Editing a nanobody against a bacterial response regulator

The target was a bacterial response regulator containing a CheY-like receiver domain and an HTH DNA-binding domain, and its sequence here may cover only part of the protein: MNSLQSPPEFLQAILEGFVDGILVLTHQRQVLYANITAHRLCHRLAGTSVEHVPSEIWQVCEALIESHDLNPEKLFVIESEVECEEMTLRVRVQWLTLDGIECPCLLVRLQDQNQAVQMLAIAEAQNWRLTQRETQVWILRRSGLSRKRIAANLYISEDTVKKHLGNIKAKRQSYLDEEEWRLNYNSHNPNELCSA

The starting binder was a 123-residue nanobody: ELQLVESGGGLVQAGGSLTVSCAASGFTFSDNWMGWSRQAPGKERELVAAISRRGRTNYADTVKGRFTISRDNAKNTLYLQMNSLKPEDTAMYYCAALILKAGGIYLRMYQYWGQGTQVTVSG

The two are predicted to dock like this:
Amino acid sequence: MNSLQSPPEFLQAILEGFVDGILVLTHQRQVLYANITAHRLCHRLAGTSVEHVPSEIWQVCEALIESHDLNPEKLFVIESEVECEEMTLRVRVQWLTLDGIECPCLLVRLQDQNQAVQMLAIAEAQNWRLTQRETQVWILRRSGLSRKRIAANLYISEDTVKKHLGNIKAKRQSYLDEEEWRLNYNSHNPNELCSA
Amino acid sequence: ELQLVESGGGLVQAGGSLTVSCAASGFTFSDNWMGWSRQAPGKERELVAAISRRGRTNYADTVKGRFTISRDNAKNTLYLQMNSLKPEDTAMYYCAALILKAGGIYLRMYQYWGQGTQVTVSG
Repeated sequence: MNSLQSPPEFLQAILEGFVDGILVLTHQRQVLYANITAHRLCHRLAGTSVEHVPSEIWQVCEALIESHDLNPEKLFVIESEVECEEMTLRVRVQWLTLDGIECPCLLVRLQDQNQAVQMLAIAEAQNWRLTQRETQVWILRRSGLSRKRIAANLYISEDTVKKHLGNIKAKRQSYLDEEEWRLNYNSHNPNELCSA
Repeated sequence: ELQLVESGGGLVQAGGSLTVSCAASGFTFSDNWMGWSRQAPGKERELVAAISRRGRTNYADTVKGRFTISRDNAKNTLYLQMNSLKPEDTAMYYCAALILKAGGIYLRMYQYWGQGTQVTVSG
């Protein structure tokens, strides 16, 4: 049998709901399975469909294959980071044995390192009541971009980015002062939070 | 101390050929993957070619058939032969070493870069 059966509906929903990309590959660089996140991340990395596994990902897979030849008794997990514009992708590769497939497969996990930071940055921007432009600046800043790269990304001057960061800092401080007051109030009147 | 020193860059006419090389020291050259990346002005760095410990090669689609990566383990030297050069190949070319670290079952692949050598294709 040369193809995988579709997983049960429950398991497929779990796989498609993963934040991380999941790929299952053969030793010949052929894709046996890819979830929707893997499709998105491969396209973002190399502009190709997942069927053309990006060379940056395949390089990690080849490292696992060759490392197994050196130490066949050890179970390796190989991890690498691949950078592209505004994304740092963590690639983890390990062996996977599947029923009905003679040779072990490669299980590839793709993690967007900036996604968790972006979700936190969006929540911070909402809490601090940032404007739309300030929110865009903050998300990029929290993702690690320099003022120059933020300016280039948003098509604005570096001086404008500096102004936005200053405003963000002031709004953050106002939020922290307000939150400290609320926590002191709530420590004296805890039941009022439950009625909101 | 790990060192990667590129050389052989220069100005070349479109359709011409050029070989860049990388002298490596400070690690066991033959035990590691090596590669070439490039960065054109205003663009992201891209992997051009890689060569494994066993000599297996991997190329970006943009250079496949035109570029050849090779290594001389006796001289600790990595090469990139570039043929049929196009103006789009103009970039700073960086030598890379791909080194596995950490013991036991969990390994991490790190990339180390040289200073680069400029290749300019006029046409």

The site centred on a target helix running from S55 to L70 and a strand from V77 to E81. It mixed acidic residues (E62, E66, E79) with hydrophobic ones (V60, A63, I78). The nanobody's CDR1 and CDR2 loops faced the helix, while CDR3 paired with the strand, backbone to backbone. Numbering is sequential along each chain and follows no antibody scheme.

All structures and outcomes came from comparing computed models, and none was measured. Each mutant was built on the best design so far, called the parent sequence, and judged against it.

Our model estimated that the first edit, N58->D in CDR2, left binding about the same. Asparagine had hydrogen-bonded to the backbone of target S55. Aspartate also bonded to S55, packed against it and added a salt bridge to target R29. The charges matched but brought no clear gain, and the edit was set aside.

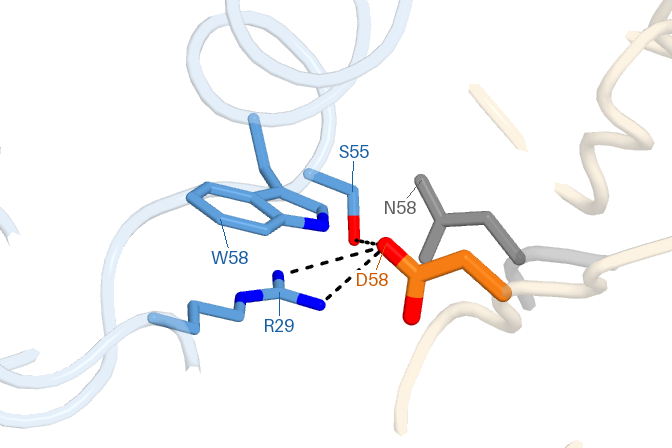
N58->D near target R29, S55 and W58, with the old side chain gray, the new one orange and target residues blue. Only one of the repeated predictions is pictured each time, with dashes for its possible hydrogen bonds; a bond that most other predictions lack is treated as absent in the text.

For Q111->F in CDR3, the predicted change in binding was an increase. Glutamine had grazed target Q59, and phenylalanine only brushed target E56, S80 and E81, so direct contacts did little to explain the gain. F111 joined the parent sequence.

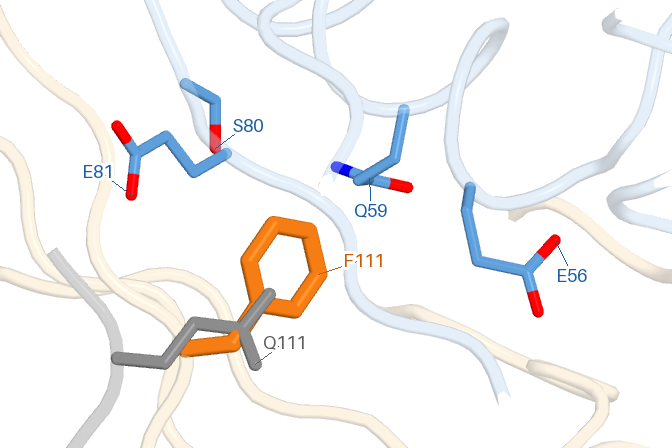
Q111->F with target E56, Q59, S80 and E81.

The takeaway for R54->G and N58->D in CDR2, with M109->P in CDR3, was that predicted binding deteriorated sharply. The mutant could not be placed reliably on the target. Binder R54 had rested on target L70, and N58 had made only glancing contacts. M109 had packed against target V60 while its backbone bonded to target E79 and S80. Proline lacks a backbone NH and may have broken that strand pairing, though it was not tested alone.

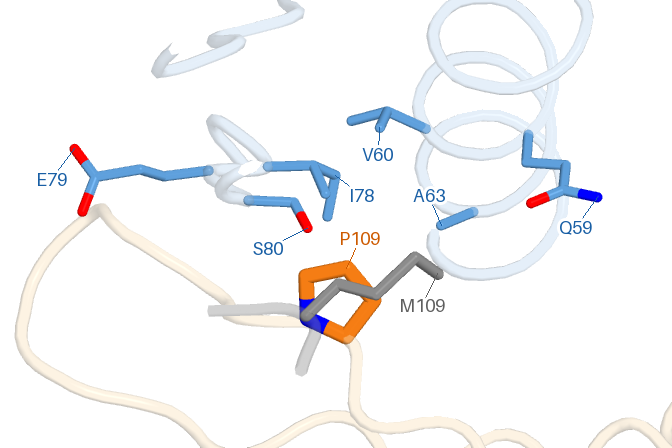
M109->P with target V60, A63 and I78 to S80.

The next mutant, R56->S and N58->Y in CDR2 with L107->K in CDR3, amounted to a predicted downgrade in binding. Its position on the target was uncertain. In the parent sequence, R56 had formed a salt bridge with target E62, and L107 had lain against target F76 and I78. Removing a paired charge or putting lysine on a hydrophobic patch could each have hurt, as could the bulkier residue at 58.

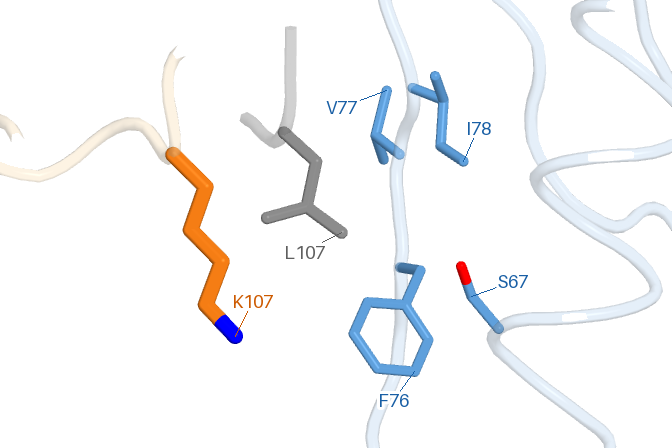
L107->K laid onto the parent's pose, near target S67, F76, V77 and I78.

In the mutant combining S52->D in CDR2 with Y106->F and F111->Y in CDR3, modelled recognition of the target was far poorer than in the parent sequence. No dependable complex emerged. Binder S52 had hydrogen-bonded to target E66, which an aspartate would probably repel. The other edits removed a hydroxyl from a ring lying on target V77, E79 and R92, and added one to a ring that made little contact. Their shares could not be separated.

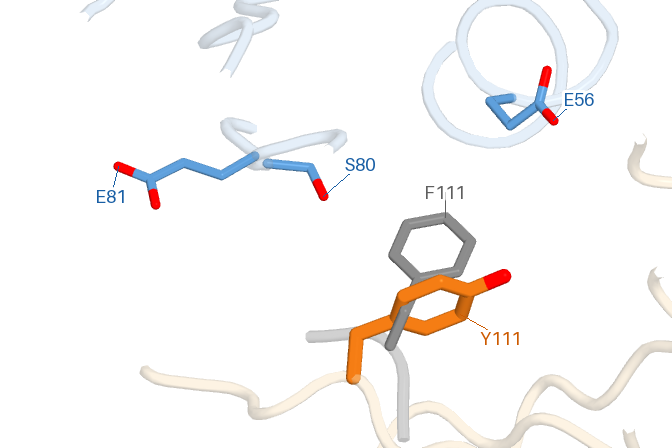
F111->Y laid onto the parent's pose, near target E56, S80 and E81.

After R56->Y and Y106->W, the binder was expected to hold the target much more loosely than the parent sequence did. The model settled on no convincing arrangement. Tyrosine could not reproduce the salt bridge to target E62, and tryptophan may have been too large for the spot beside target V77 and E79.

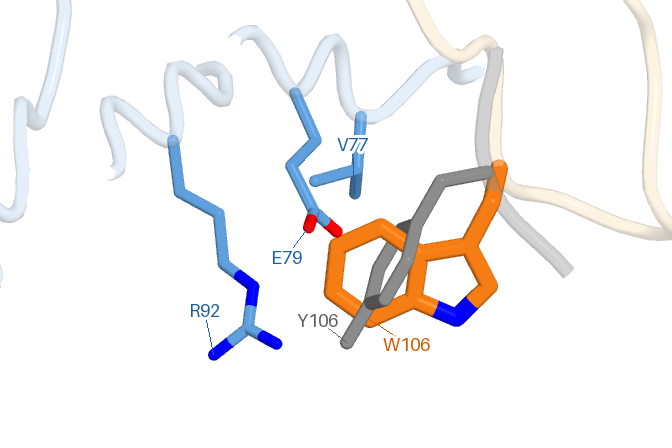
Y106->W with target V77, E79 and R92.

Our model estimated that I105->W in CDR3 made little difference to binding. Isoleucine had no consistent partner, whereas tryptophan reached target V77. The added packing brought no clear advantage, so the parent sequence kept I105.

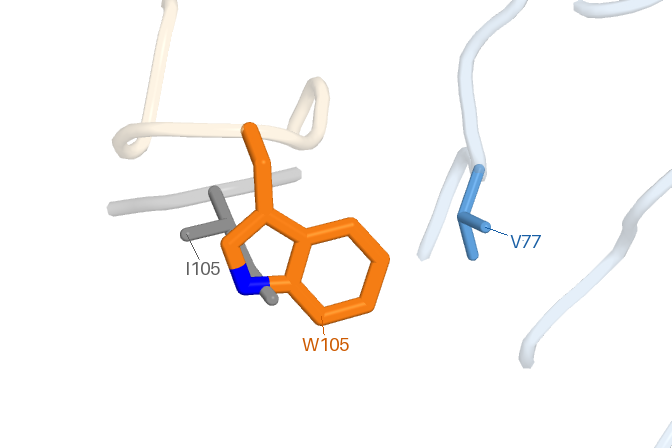
I105->W beside target V77.

For S52->Y with Y106->W, the computed change in binding was a large decrease. There was no trustworthy structure to inspect. Tyrosine may have crowded the place where the small serine bonded to target E66. Both mutants carrying W106 had fared badly, which cast suspicion on it, but each also disturbed a CDR2 contact.

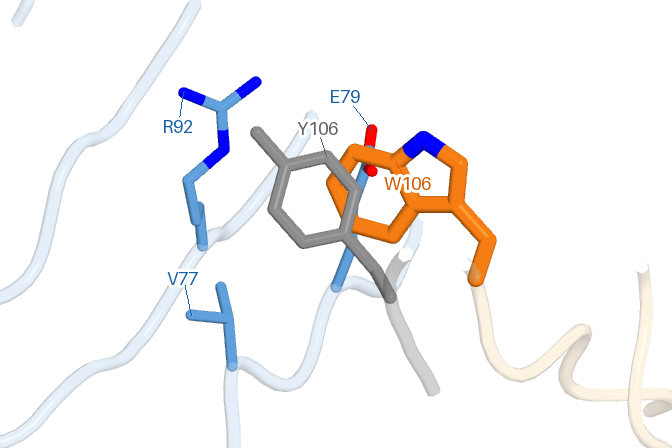
Y106->W laid onto the parent's pose, near target V77, E79 and R92.

With W33->Y in CDR1 and Y106->D and M109->I in CDR3, the upshot was that predicted binding fell steeply. Again the placement was unreliable. Binder W33 had lain against target Q59, E62 and E66 and hydrogen-bonded to E66. Changing that ring, bringing aspartate near the acidic target E79, or fitting a beta-branched side chain against target V60 might each have contributed.

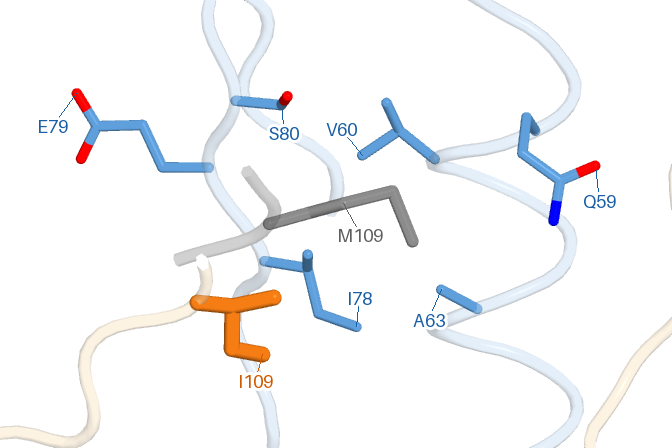
M109->I laid onto the parent's pose, near target V60, A63 and I78 to S80.

Pairing N58->D with I105->E counted as a predicted upgrade to binding. D58 replaced faint contacts with a salt bridge to target R29, while position 105 had no stable contact before or after. The bridge was a tempting explanation, but N58->D alone had been neutral in the starting design, so neither edit could claim the gain. Both entered the parent sequence.

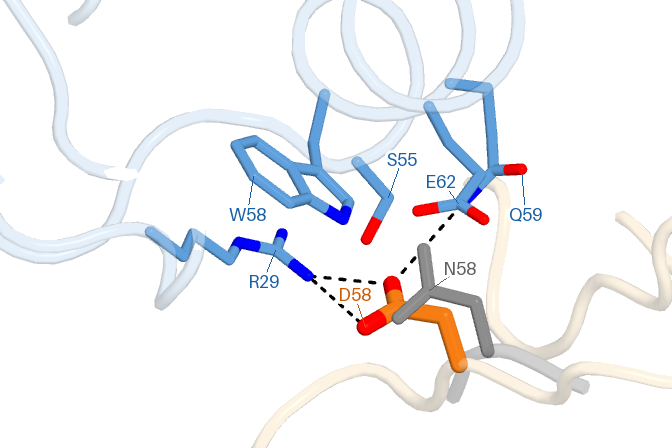
N58->D with target R29, S55, W58, Q59 and E62.

In the mutant with L98->M and Y106->V, both in CDR3, modelled recognition improved over the parent sequence. Methionine packed against target Q59, as leucine had. Valine stayed against target V77 and E79 but gave up tyrosine's hydrogen bond to E79. Framework hydrogen bonds from binder L47 to target E56 and from binder D61 to target H52 also disappeared. The contacts left the gain unexplained, but position 106 evidently did not need a ring. Both edits were kept.

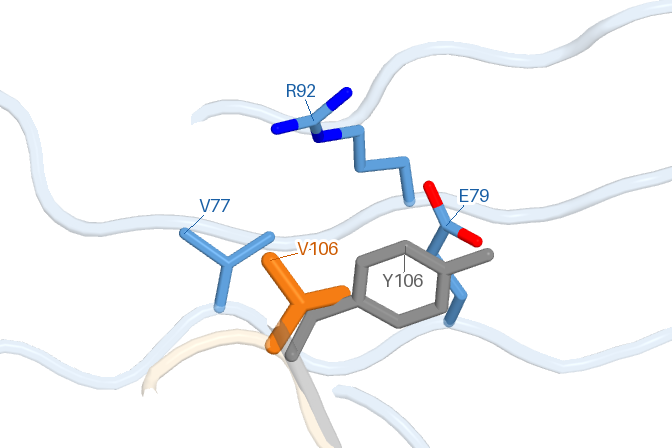
Y106->V with target V77, E79 and R92.

After W33->A and M109->N, the binder was expected to grip more loosely than the parent sequence. Alanine lost tryptophan's contacts with target A63 and E66. Asparagine preserved the backbone bonds to the strand and added a hydrogen bond to target S80, but no longer covered target V60 and A63. Lost hydrophobic packing was a plausible cause, though this mutant alone could not say at which position.

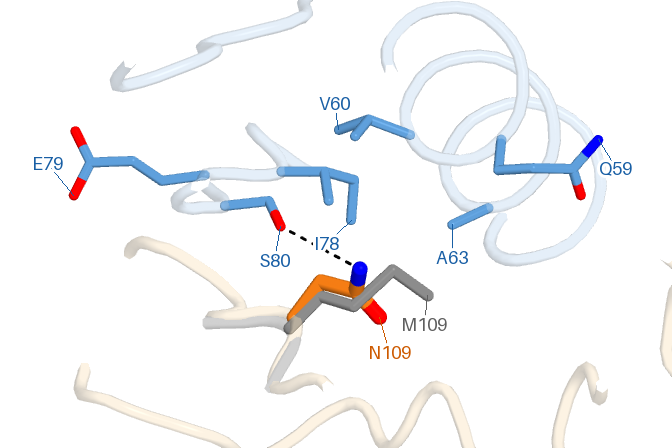
M109->N with target V60, A63 and I78 to S80.

Our model estimated that W33->V, together with R53->Y and D58->E in CDR2, greatly diminished binding. Valine hardly reached the helix. Y53 leaned on target E66 and L70 in place of arginine's salt bridge to E66, and neighbouring binder R54 lost its backbone bond to that glutamate. E58 kept the bridge to target R29, but its longer side chain brought negative charge close to target E62, a possible further cost.

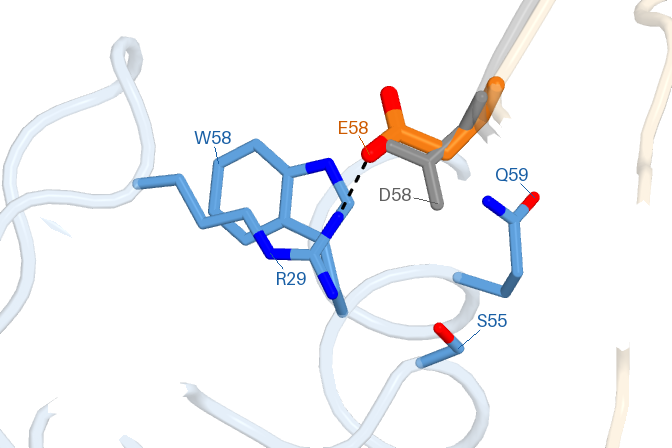
D58->E with target R29, S55, W58 and Q59.

For R53->Y with R56->S, the predicted effect on binding was a large drop. These edits removed the salt bridges to target E66 and E62, respectively. Tyrosine packed against target E66 and L70 and bonded to the E66 backbone, while serine made almost no contact. Binder R54 again lost its backbone bond. Stripping two positive charges from a loop facing an acidic helix probably cost more than the ring returned.

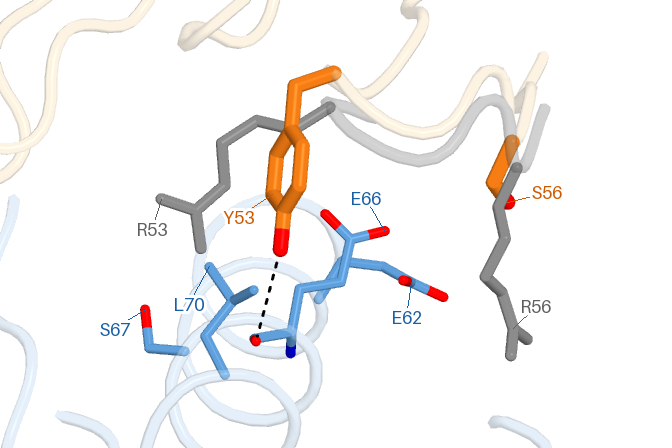
R53->Y and R56->S with target E62, E66, S67 and L70.

The takeaway for K101->R in CDR3 was that computed binding held steady. Neither side chain made lasting contact with the target, and the charge was unchanged. Binder L47 regained its backbone bond to target E56, but the edit was not carried forward.

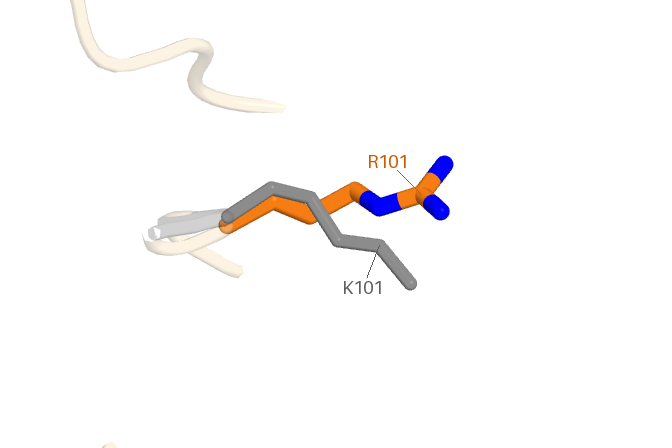
K101->R, with no target residue close enough to be drawn.

Together, W33->A, R54->S and M109->L were a predicted upgrade to binding. A33 again lost touch with the target, but leucine preserved both the strand pairing and the packing against target V60 and A63. S54 traded a salt bridge with target D69 for a side-chain hydrogen bond to target E66. Nearby, binder R53 lost its salt bridge and instead packed against target E66 and L70. The contrast with the earlier A33 mutant suggested that hydrophobicity at 109 mattered, although S54 could also have made the difference. All three edits joined the parent sequence.

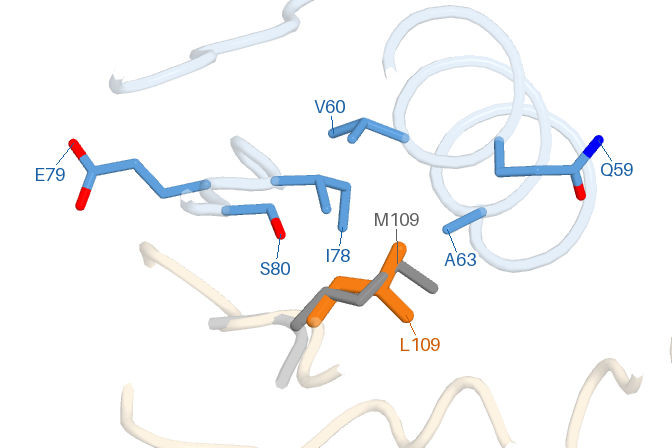
M109->L with target V60, A63 and I78 to S80.

In the CDR3 mutant L100->Y, modelled recognition was far poorer than in the parent sequence. Leucine had sat against target I78. Tyrosine instead met target A63 and L70 and bonded to the A63 backbone, while binder R53 lost its contact with L70. The larger ring seemed to abandon a useful hydrophobic contact and displace a neighbour.

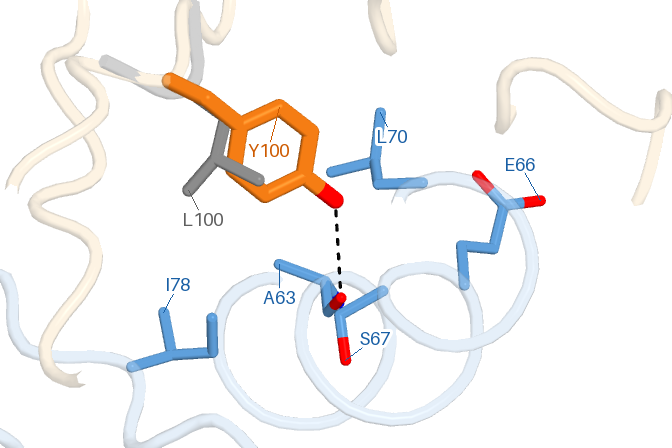
L100->Y with target A63, E66, S67, L70 and I78.

After M98->N, the binder was expected to hold on more loosely than the parent sequence. Methionine had packed against target Q59, which the shorter, polar asparagine only skimmed. Binder L47 picked up contact with Q59, apparently without making up the loss.

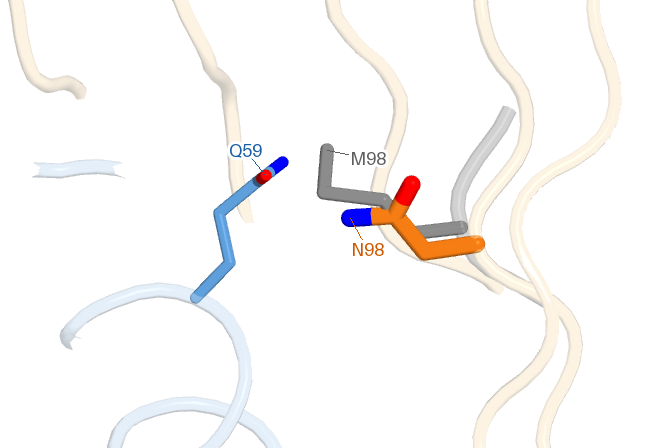
M98->N beside target Q59.

The best design overall carried W33->A, R54->S, N58->D, L98->M, I105->E, Y106->V, M109->L and Q111->F. It was predicted to bind far better than the starting nanobody, with a confidently modelled interface.

Its sequence was: ELQLVESGGGLVQAGGSLTVSCAASGFTFSDNAMGWSRQAPGKERELVAAISRSGRTDYADTVKGRFTISRDNAKNTLYLQMNSLKPEDTAMYYCAAMILKAGGEVLRLYFYWGQGTQVTVSG

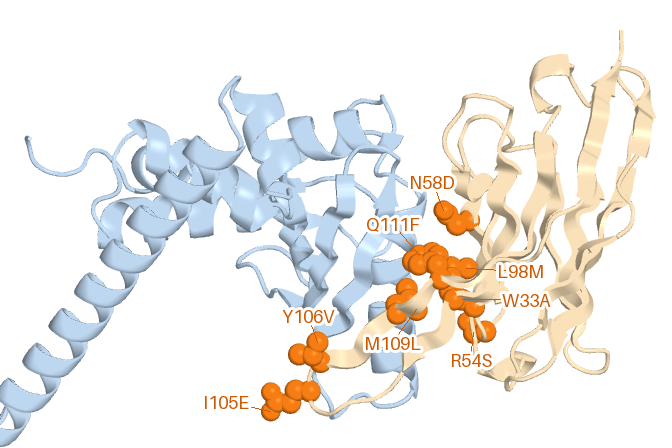
The final complex, with the target pale blue, the binder pale orange and side chains that differ from the start as orange spheres.

Along the target's strand, the predictions favored a CDR3 that paired through the backbone at binder positions 105, 107 and 109 and supplied medium-sized hydrophobic side chains. Binder L100 and L107 covered target I78, L107 also met target F76, and L109 covered target V60 and A63. Position 98 suited a side chain such as methionine that could pack against target Q59, and binder R108 paired with target E79. Phenylalanine at 111 helped by itself, for no obvious structural reason.

Along the helix, they favored a polar CDR2, with small serines at 52 and 54 bonding to target E66, R53 lying against target E66 and L70, R56 paired with target E62, and D58 paired with nearby target R29. Large rings at 33 and 106 were dispensable alongside suitable accompanying edits.

The clearest things to avoid were tyrosine at 100 and asparagine at 98, each tested alone. Combined edits also argued, less directly, against removing the arginines at 53 and 56, putting bulk or negative charge at 52 or 106, placing lysine at 107, or using proline, isoleucine or asparagine at 109.